# Interface edits in an antibody Fv against glycine cleavage system H protein

## Starting design and its predicted pose

The target was the glycine cleavage system H protein, which carries reaction intermediates between the enzymes of glycine breakdown. The binder was an antibody Fv, made of a heavy-chain variable domain (VH) and a light-chain variable domain (VL). Every structure and every binding effect described here was computed, not measured, and may be wrong.

Target sequence: MGVVRGCEVPEDLLYNIDNNVWIRKESDGTATVGLTSYACSLAGQIVSYTPKKVGKAVKKDKSCATVESGKWVGPAKTPVSGEVVATNDAVAAKPGLINEDPYGEGWLVKIKPDDWDGETGDLKTGGDALAAFEAKMDSDGFGGC

Starting design, VH and VL: VH: QVQLQESGPGLVAPSQSLSITCTVSGFSLTDYWVNWVRQPPGKGLEWLGMIMGNGVTRYNSALKSRLSISKDNSKSQVFLKMNSLHTDDTARYYCARDYKGGMDYWGQGTTVTVSS VL: DIVLTQSPASLSASVGETVTITCRASGNIDGFLAWYQQKQGKSPQLLVYYTSRLADGVPSRFSGSGSGTQYSLKINSLQPDDFGSYYCQHTYDLITFGGGTKLEIK

Folding the sequences together gives this model.
């Protein structure tokens, strides 16, 4: 488990650093998308979650879900293009699960990727993700989780 | 009641720096984000940047190299600094509270004229 | 950067009329759009956020709608106090304002 300024950053996930999202390819060929702990720290306590519907096509770097806190509403932007194949009923029932377990139970959508190999080349993982998040936190003026 | 009020220098010479203070009341700067917006005379609105409750900043990409936003939560003050002023920076400068992507309360603004 | 184009740039209308102002985004902003009214000599005031949510204290004769790249502000039954300038603004990627629409008394 990596940590950058108190924010957890699992080293085994792929990250879009600028959009502050993670993605994991599953053994069945689908991919799971969620917010990073840094994204959750910026957003605050999440109170509403509205994923794109199952069957909807989404494009790389475009919204796959909308999340809302008491003061903020914004998109979670998918790292890859594909079809939404699952939404998270546990998060729908308890949106705060995104804050509590962003890398586990707090996932946002599952996508069947159109072109995993063609679209994941710009994503960061491991030590490169940790370094890139620290640079982003510096640029943002962020002190820590 | 929610209020924001800008205080600035009025007249500033080209190449110098601009500093504006936004004093807020009726809400905590740890709870809400604050935007800076300017409006040149007779023209539209231009977003400059924002500061989030936890101190994270975001900037208009075209102006980022010249802007600095900071705050003092205990004094309920947000600060805008802009370096290397040009006459094109003449505008009315506003601070505004962010609420879910809209700016629900605005200050009255302060006019800054950049002139020799 | 996403550019917002408002139309019309200027509009004349009478008290009691219904008007619609449009805002077109150069790319999909997925509903992250707000509308403001600015009366001459005054600060902007929030009317609508997140496409269609009415800000507190805004009369229900104002309504917002749209999706994707196309958004509208509708003002039913214009009142004398409704004349002024109107701006759209998105928050999809940072923040950008539209160029404005001036609503004048005919």
């Amino acid at each position: 488990m990596g940590v950058v300024r108190g924010c957890e950053v699992p080293e085994d996930l792929l990250y879009n650093i600028d959009n502050n999202v993670w993605i994991r390819k599953e053994s069945d060929g689908t991919a799971t998308v969620g917010l990073t702990s840094y994204a959750c720290s910026l957003a605050g306590q999440i109170v509403s979650y509205t994923p794109k519907k199952v069957g909807k096509a989404v494009k790389k770097d475009k919204s796959c879900a909308t999340v809302e806190s008491g003061k903020w509403v914004g998109p979670a932007k998918t790292p890859v293009s594909g079809e939404v194949v699952a939404t998270n009923d546990a998060v729908a029932a308890k949106p705060g699960l995104i804050n509590e377990d962003p890398y586990g139970e707090g996932w946002l959508v599952k996508i069947k990727p159109d072109d995993w190999d063609g679209e994941t080349g710009d994503l960061k993982t491991g030590g490169d993700a940790l370094a890139a998040f620290e640079a982003k936190m510096d640029s943002d003026g962020f002190g820590g989780c | 009641q929610v209020q924001l009020q800008e205080s600035g220098p009025g007249l500033v010479a080209p190449s110098q720096s601009l500093s504006i203070t936004c004093t807020v009341s009726g809400f905590s700067l740890t709870d809400y984000w604050v935007n800076w917006v300017r409006q040149p005379p007779g023209k539209g609105l231009e977003w400059l940047g924002m500061i989030m409750g936890n101190g994270v900043t975001r900037y208009n990409s075209a102006l980022k190299s010249r802007l600095s936003i900071s705050k003092d939560n205990s004094k309920s003050q947000v600060f805008l600094k802009m370096n290397s002023l040009h006459t094109d920076d003449t505008a009315r400068y506003y601070c505004a509270r962010d609420y879910k992507g809209g700016m629900d309360y605005w200050g009255q603004g302060t006019t800054v004229t950049v002139s020799s | 950067d996403i550019v917002l184009t408002q139309s019309p740039a200027s509009l004349s209308a009478s008290v009691g009329e219904t008007v619609t102002i449009t805002c077109r985004a150069s790319g999909n902003i997925d509903g992250f759009l707000a509308w403001y009214q600015q009366k001459q000599g005054k600060s902007p005031q929030l009317l609508v956020y997140y496409t269609s949510r009415l800000a507190d204290g805004v009369p229900s004769r104002f309504s917002g709608s749209g999706s994707g790249t196309q958004y509208s502000l509708k003002i039913n039954s214009l009142q004398p106090d409704d004349f002024g300038s109107y701006y759209c603004q998105h928050t999809y990627d940072l923040i950008t304002f539209g160029g404005g629409t001036k609503l004048e008394i005919k």

Residues are numbered sequentially along each chain, not by an antibody numbering scheme.

In the modelled complex, both chains met a target surface rich in charge. VH K100 lay along the target's E68–W72 stretch, formed a salt bridge with E68 and paired backbone to backbone with K71. Nearby, VH Y32 packed against K71 and VH W33 against W72. At another edge, VH V56 sat against L42, D140 and F142, the backbone of VH T57 hydrogen-bonded to that of D140, and VH R58 formed a salt bridge with D140 despite the like charge of K136 close by.

VL supplied three more salt bridges: D30 with the target's K52, R53 with E68, and D93 with K77. Between them, VL F32 covered T66, V73, G74 and P75, while VL Y92 hydrogen-bonded around S63 and K77 and packed on P75 and K77. Each mutant below was compared with the current lead, which at the outset was this starting design.

## VH W33→G

W33 sits in the first heavy-chain loop, CDR-H1, where its broad aromatic side chain packed on the target's W72. The edit replaced it with glycine, which has no side chain.

The mutant came out behind in the prediction, and the starting design remained the current lead. G33 made no lasting contact with the target. The backbone of neighboring VH D31 gained a hydrogen bond to K71, but the salt bridge between VL D93 and K77 disappeared. The lost aromatic packing may have contributed, along with the extra flexibility that glycine gives a loop.

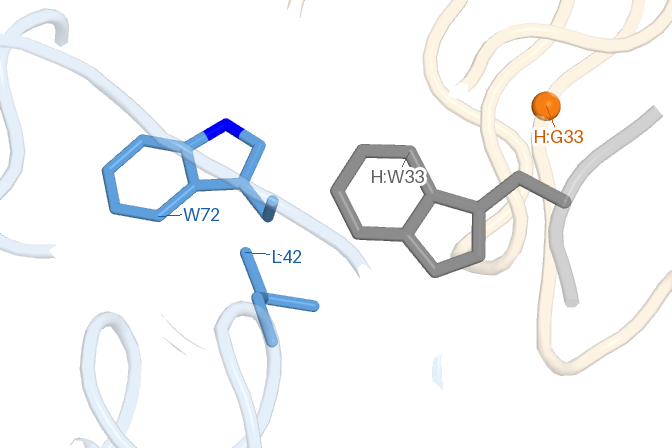
The close-up shows VH W33→G near target residues L42 and W72, with the old side chain in gray, the new one in orange and the target in blue. Only one of the repeated predictions is pictured each time, with dashes for its possible hydrogen bonds; the text goes by what most predictions agree on, which may be fewer bonds.

## VH W33→Y with VL D93→I

Two edits were made together. At VH position 33, tyrosine replaced the tryptophan that packed on W72. In CDR-L3, isoleucine replaced VL D93, whose negative charge paired with the target's K77.

The pair was predicted to destabilize the complex strongly, so the lead did not change. The model gave no reliable placement for either new residue, and its contacts could not be compared. Isoleucine cannot form a salt bridge with K77, which may have mattered, but the two effects cannot be separated.

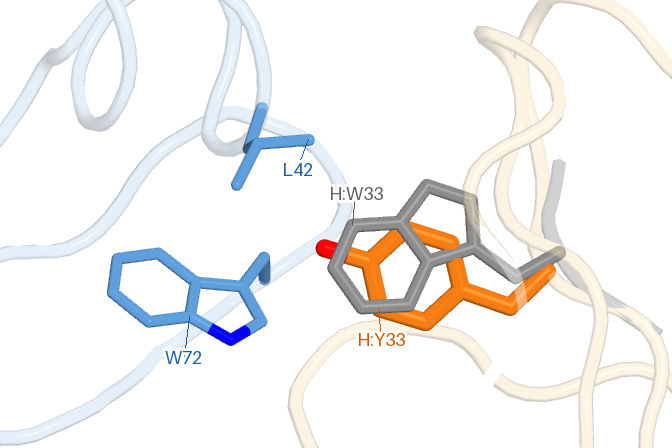
VH W33→Y is shown laid onto the earlier design's pose, near target residues L42 and W72.

## VH R58→A with VL Y92→H

In CDR-H2, alanine replaced VH R58, which formed a salt bridge with the target's D140 while lying close to the like-charged K136. In CDR-L3, histidine replaced VL Y92. That tyrosine had reached the backbone of S63 with its side chain, bonded to K77 through its own backbone, and packed on P75 and K77.

Predicted affinity decreased by a large margin, and both edits were dropped. Neither new residue could be placed with confidence. Alanine carries no charge to pair with D140, and histidine is smaller than tyrosine; either change could have hurt, and this mutant does not show which did.

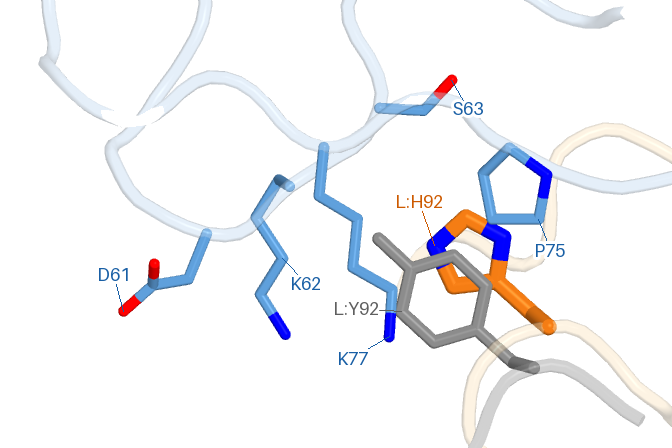
The close-up shows VL Y92→H with target residues D61, K62, S63, P75 and K77.

## VL D30→S

D30, in CDR-L1, formed a salt bridge with the target's K52, hydrogen-bonded to S63 and packed against it. Serine is also small and polar, but it is uncharged.

This single edit was predicted to destabilize the complex strongly, and aspartate was kept. No dependable pose was available for S30. The likely reason is the missing negative charge, since serine can still hydrogen-bond but cannot form a salt bridge with K52.

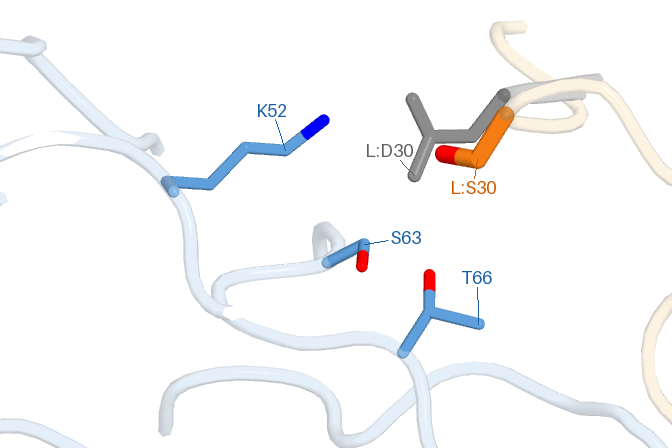
VL D30→S is shown laid onto the earlier design's pose, beside target residues K52, S63 and T66.

## VL R53→Y

In CDR-L2, R53 had one listed role, a salt bridge with the target's E68. Tyrosine brought an aromatic ring and a hydroxyl in place of the positive charge.

The mutant came out far behind in the prediction, leaving the lead as it was. Y53 held no steady contact with the target, so nothing replaced the lost ion pair. The result is consistent with a need for positive charge opposite E68.

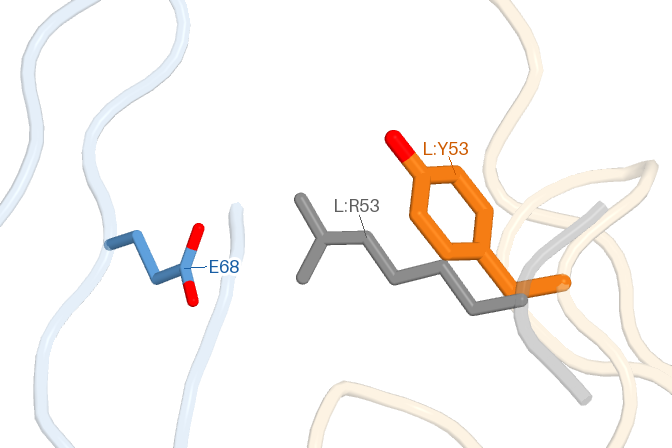
The close-up shows VL R53→Y and target residue E68.

## VH T57→Y with VL D30→W

VH T57, in CDR-H2, met the target through a backbone-to-backbone hydrogen bond with D140; here tyrosine took its place. In the same mutant, tryptophan replaced VL D30, the partner of K52 and S63.

Predicted affinity decreased greatly, and neither edit was carried forward. Neither new side chain had a trustworthy position. Tryptophan is bulky and uncharged, so it could not preserve the ion pair with K52. That fits the outcome of D30→S, although the share due to T57→Y remains unknown.

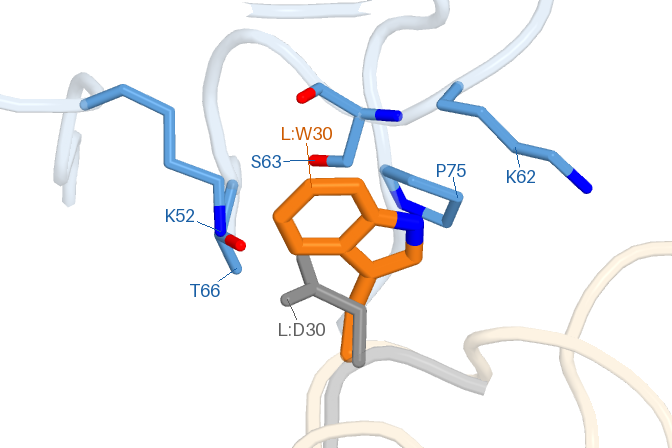
VL D30→W is shown laid onto the earlier design's pose, near target residues K52, K62, S63, T66 and P75.

## VH W33→V

The tryptophan packing on W72 was replaced once more, this time by valine, a small, branched hydrophobic residue.

The prediction showed essentially no change, so W33 stayed in the lead. V33 made no steady contact with the target, and the salt bridge between VL D93 and K77 was again absent. Since glycine lost the same two features and came out behind, those losses alone do not explain its result. Valine's stiffer backbone may account for part of the difference.

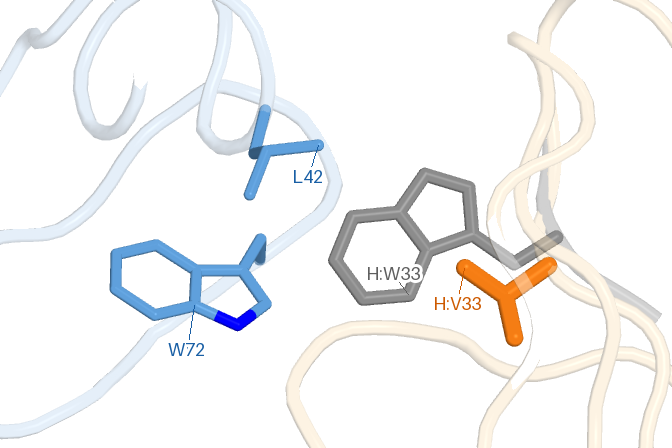
The close-up shows VH W33→V with target residues L42 and W72.

## VH K100→Y

K100, in CDR-H3, packed on the target's E68, G70, K71 and W72, formed a salt bridge with E68 and shared a backbone-to-backbone hydrogen bond with K71. The edit put tyrosine there.

The mutant came out behind, and lysine was retained. Y100 was far from idle: its side chain hydrogen-bonded to E68 and to the backbone of G70, it packed on E68, G70, K71 and V73, and the backbone pairing with K71 survived. What it lacked was the positive charge opposite E68, which these new contacts apparently did not offset.

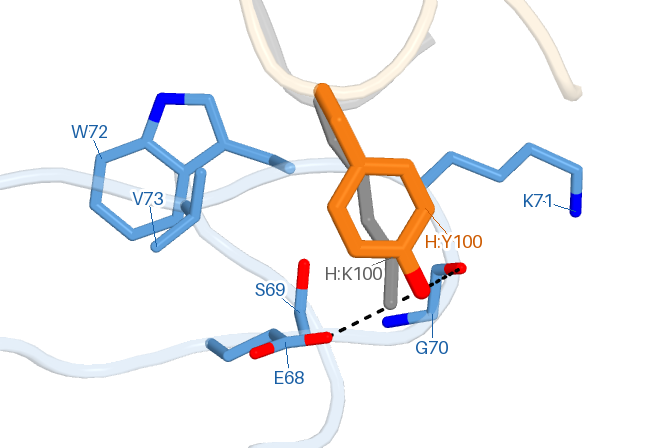
The close-up shows VH K100→Y among target residues E68, S69, G70, K71, W72 and V73.

## VH Y32→T with VH Y99→L

Two heavy-chain tyrosines were changed together. Y32, in CDR-H1, packed on the target's K71 and became threonine. Y99, in CDR-H3, made only marginal contact with G70 and K71 and became leucine.

The pair was predicted to stabilize the complex, and the double mutant became the current lead. Neither T32 nor L99 held a steady contact with the target. Instead, VH W33 now packed on K71 as well as W72, while K100 lost its backbone bond to K71. Removing two bulky aromatic residues may have given W33 room to settle against K71, but the contributions of the two edits cannot be told apart.

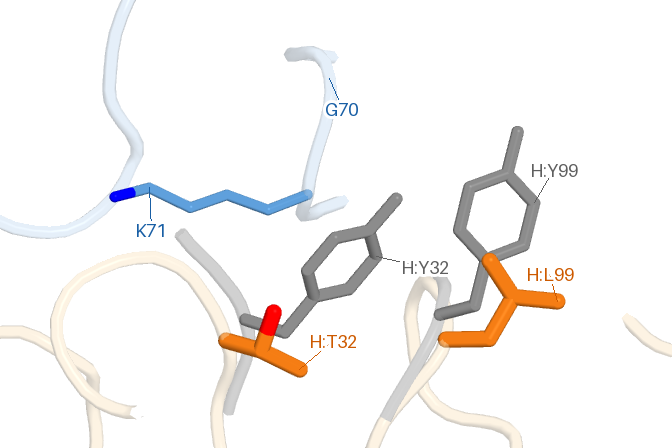
The close-up shows VH Y32→T and VH Y99→L near target residues G70 and K71.

## VH K100→A with VL D93→E

In the new lead, VH K100 packed on E68, G70 and W72 and kept its salt bridge with E68. Alanine replaced it, while glutamate, longer but equally charged, replaced VL D93, the partner of K77.

Predicted affinity fell by a large margin, and the lead held. Neither replacement had a confident position. Alanine removed both the reach and the charge of lysine, a plausible cause of harm, but the effect of D93→E was not isolated.

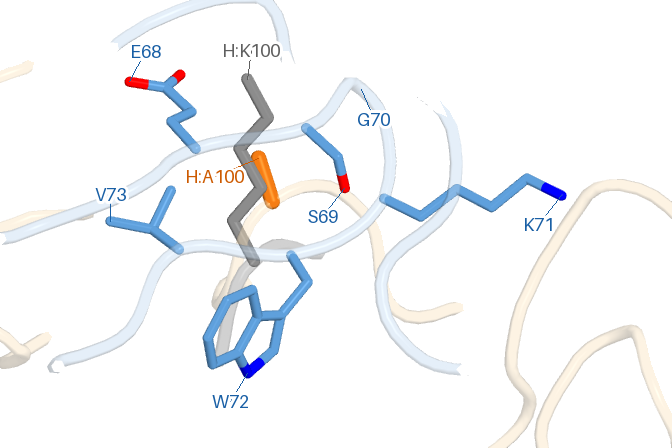
The close-up shows VH K100→A with target residues E68, S69, G70, K71, W72 and V73.

## VH K100→I

The same lysine, with its packing and its salt bridge to E68, was next replaced by isoleucine alone.

This was predicted to destabilize the complex strongly, and K100 stayed. The model offered no reliable pose for I100. Isoleucine keeps some hydrophobic bulk but cannot pair with the negative charge of E68, the probable weakness.

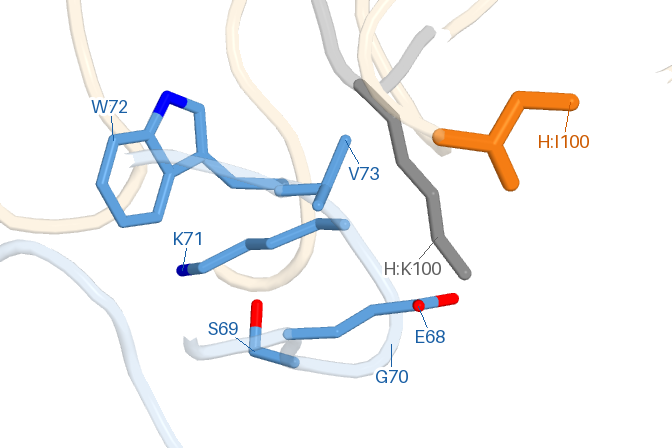
The close-up shows VH K100→I with target residues E68, S69, G70, K71, W72 and V73.

## VH G55→Y

G55, in CDR-H2, lay at the margin of the interface, just brushing the target's D140 and G141. Tyrosine added a large aromatic side chain there.

The mutant was predicted to bind about as well as the lead, which was kept. Y55 still only grazed D140 and G141, though VH K64 gained a hydrogen bond to S139. The added ring apparently found little surface to cover.

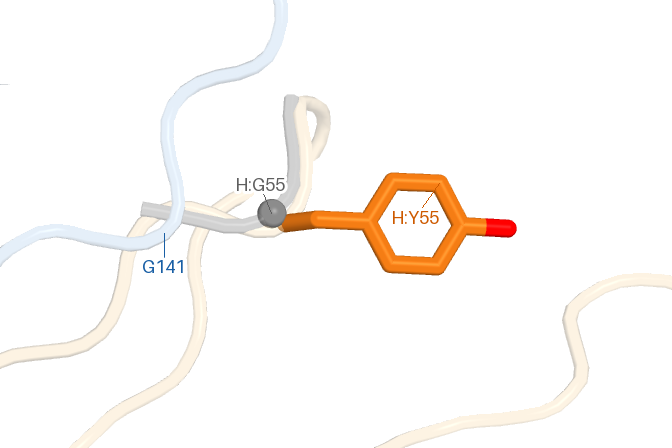
The close-up shows VH G55→Y and target residue G141.

## VH K100→L

Leucine, a flexible hydrophobic residue, replaced K100 and its salt bridge with E68.

The mutant came out behind in the prediction, so lysine remained. L100 packed on K71 and W72 but lost its contacts with E68 and G70. As with the other replacements here, no positive charge was left to answer E68.

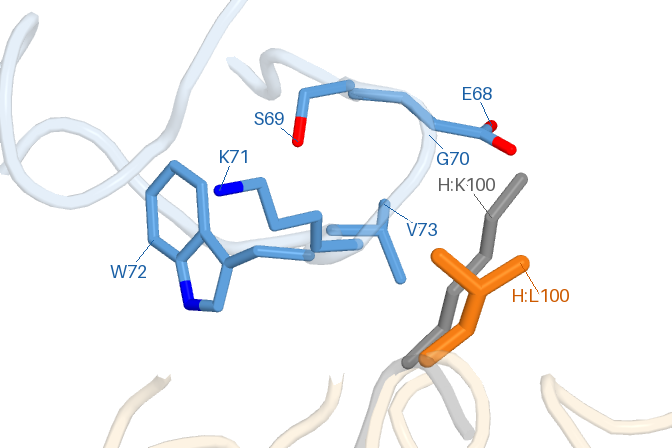
The close-up shows VH K100→L with target residues E68, S69, G70, K71, W72 and V73.

## VL F32→L

F32, in CDR-L1, packed on the target's T66, V73, G74 and P75. Leucine is smaller and not aromatic, but still hydrophobic.

Predicted affinity increased, and the edit joined VH T32 and L99 in the current lead. L32 kept its packing on V73, G74 and P75 and gave up T66. A compact hydrophobic side chain may fit this patch better than a ring, though the contacts alone do not show why it gained.

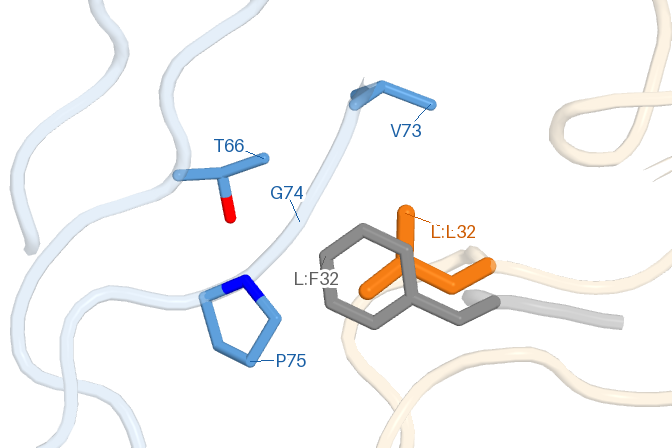
The close-up shows VL F32→L with target residues T66, V73, G74 and P75.

## VL R53→Q

Glutamine, polar but neutral, replaced VL R53 and its salt bridge with E68.

The mutant was predicted to destabilize the complex strongly and was not adopted. Q53 had no confident pose. Together with R53→Y, this suggests that polarity alone does not replace a positive charge at this position.

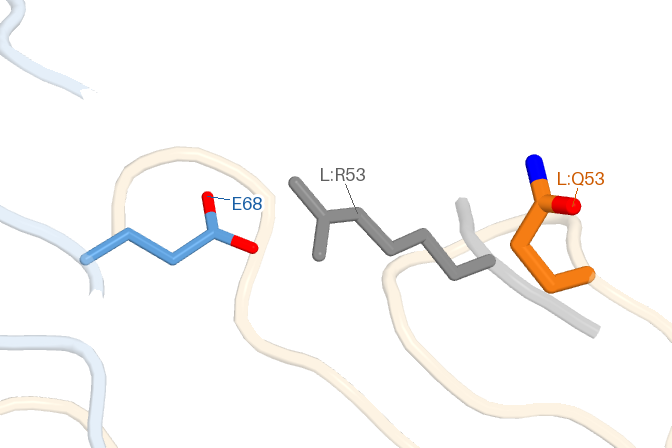
The close-up shows VL R53→Q and target residue E68.

## Final design

The best design overall carried three edits, VH Y32→T, VH Y99→L and VL F32→L, and came out far ahead of the starting design in the prediction.

Final design, VH and VL: VH: QVQLQESGPGLVAPSQSLSITCTVSGFSLTDTWVNWVRQPPGKGLEWLGMIMGNGVTRYNSALKSRLSISKDNSKSQVFLKMNSLHTDDTARYYCARDLKGGMDYWGQGTTVTVSS VL: DIVLTQSPASLSASVGETVTITCRASGNIDGLLAWYQQKQGKSPQLLVYYTSRLADGVPSRFSGSGSGTQYSLKINSLQPDDFGSYYCQHTYDLITFGGGTKLEIK

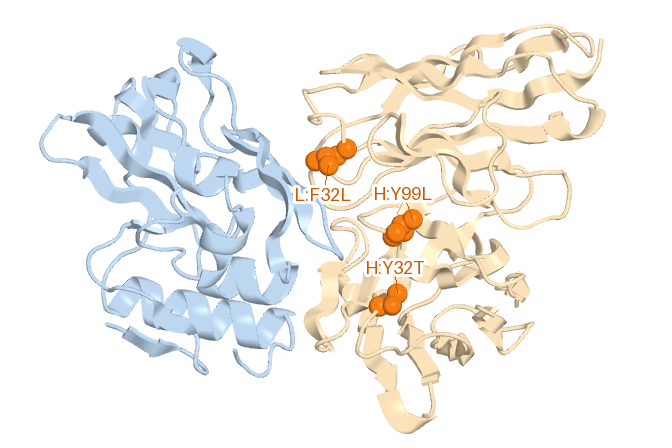
The whole final complex is shown with the target in pale blue, the binder in pale orange and the side chains that differ from the start as orange spheres.

## What this target wants from a binder

The predictions favor matching the target's charges. E68 appears to want positive partners: every replacement of VL R53 came out far behind, and every replacement of VH K100 also lost ground, though alanine was tested only alongside another edit. K52 appears to want a negative partner, since VL D30→S alone was strongly unfavorable. VH R58 with D140 and VL D93 with K77 follow the same logic, but neither was tested alone, so keeping them is a cautious choice.

Over V73, G74 and P75, the predictions favor a compact hydrophobic residue, leucine over phenylalanine, at VL position 32. Near K71, smaller residues at VH 32 and 99 were favorable as a pair. VH W33 tolerated valine but not glycine in the starting design, so tryptophan is not strictly required there. VH G55 gained nothing from added bulk.

The main thing to avoid is trading a buried or paired charge for a neutral side chain, even one that makes new contacts, as VH K100→Y did.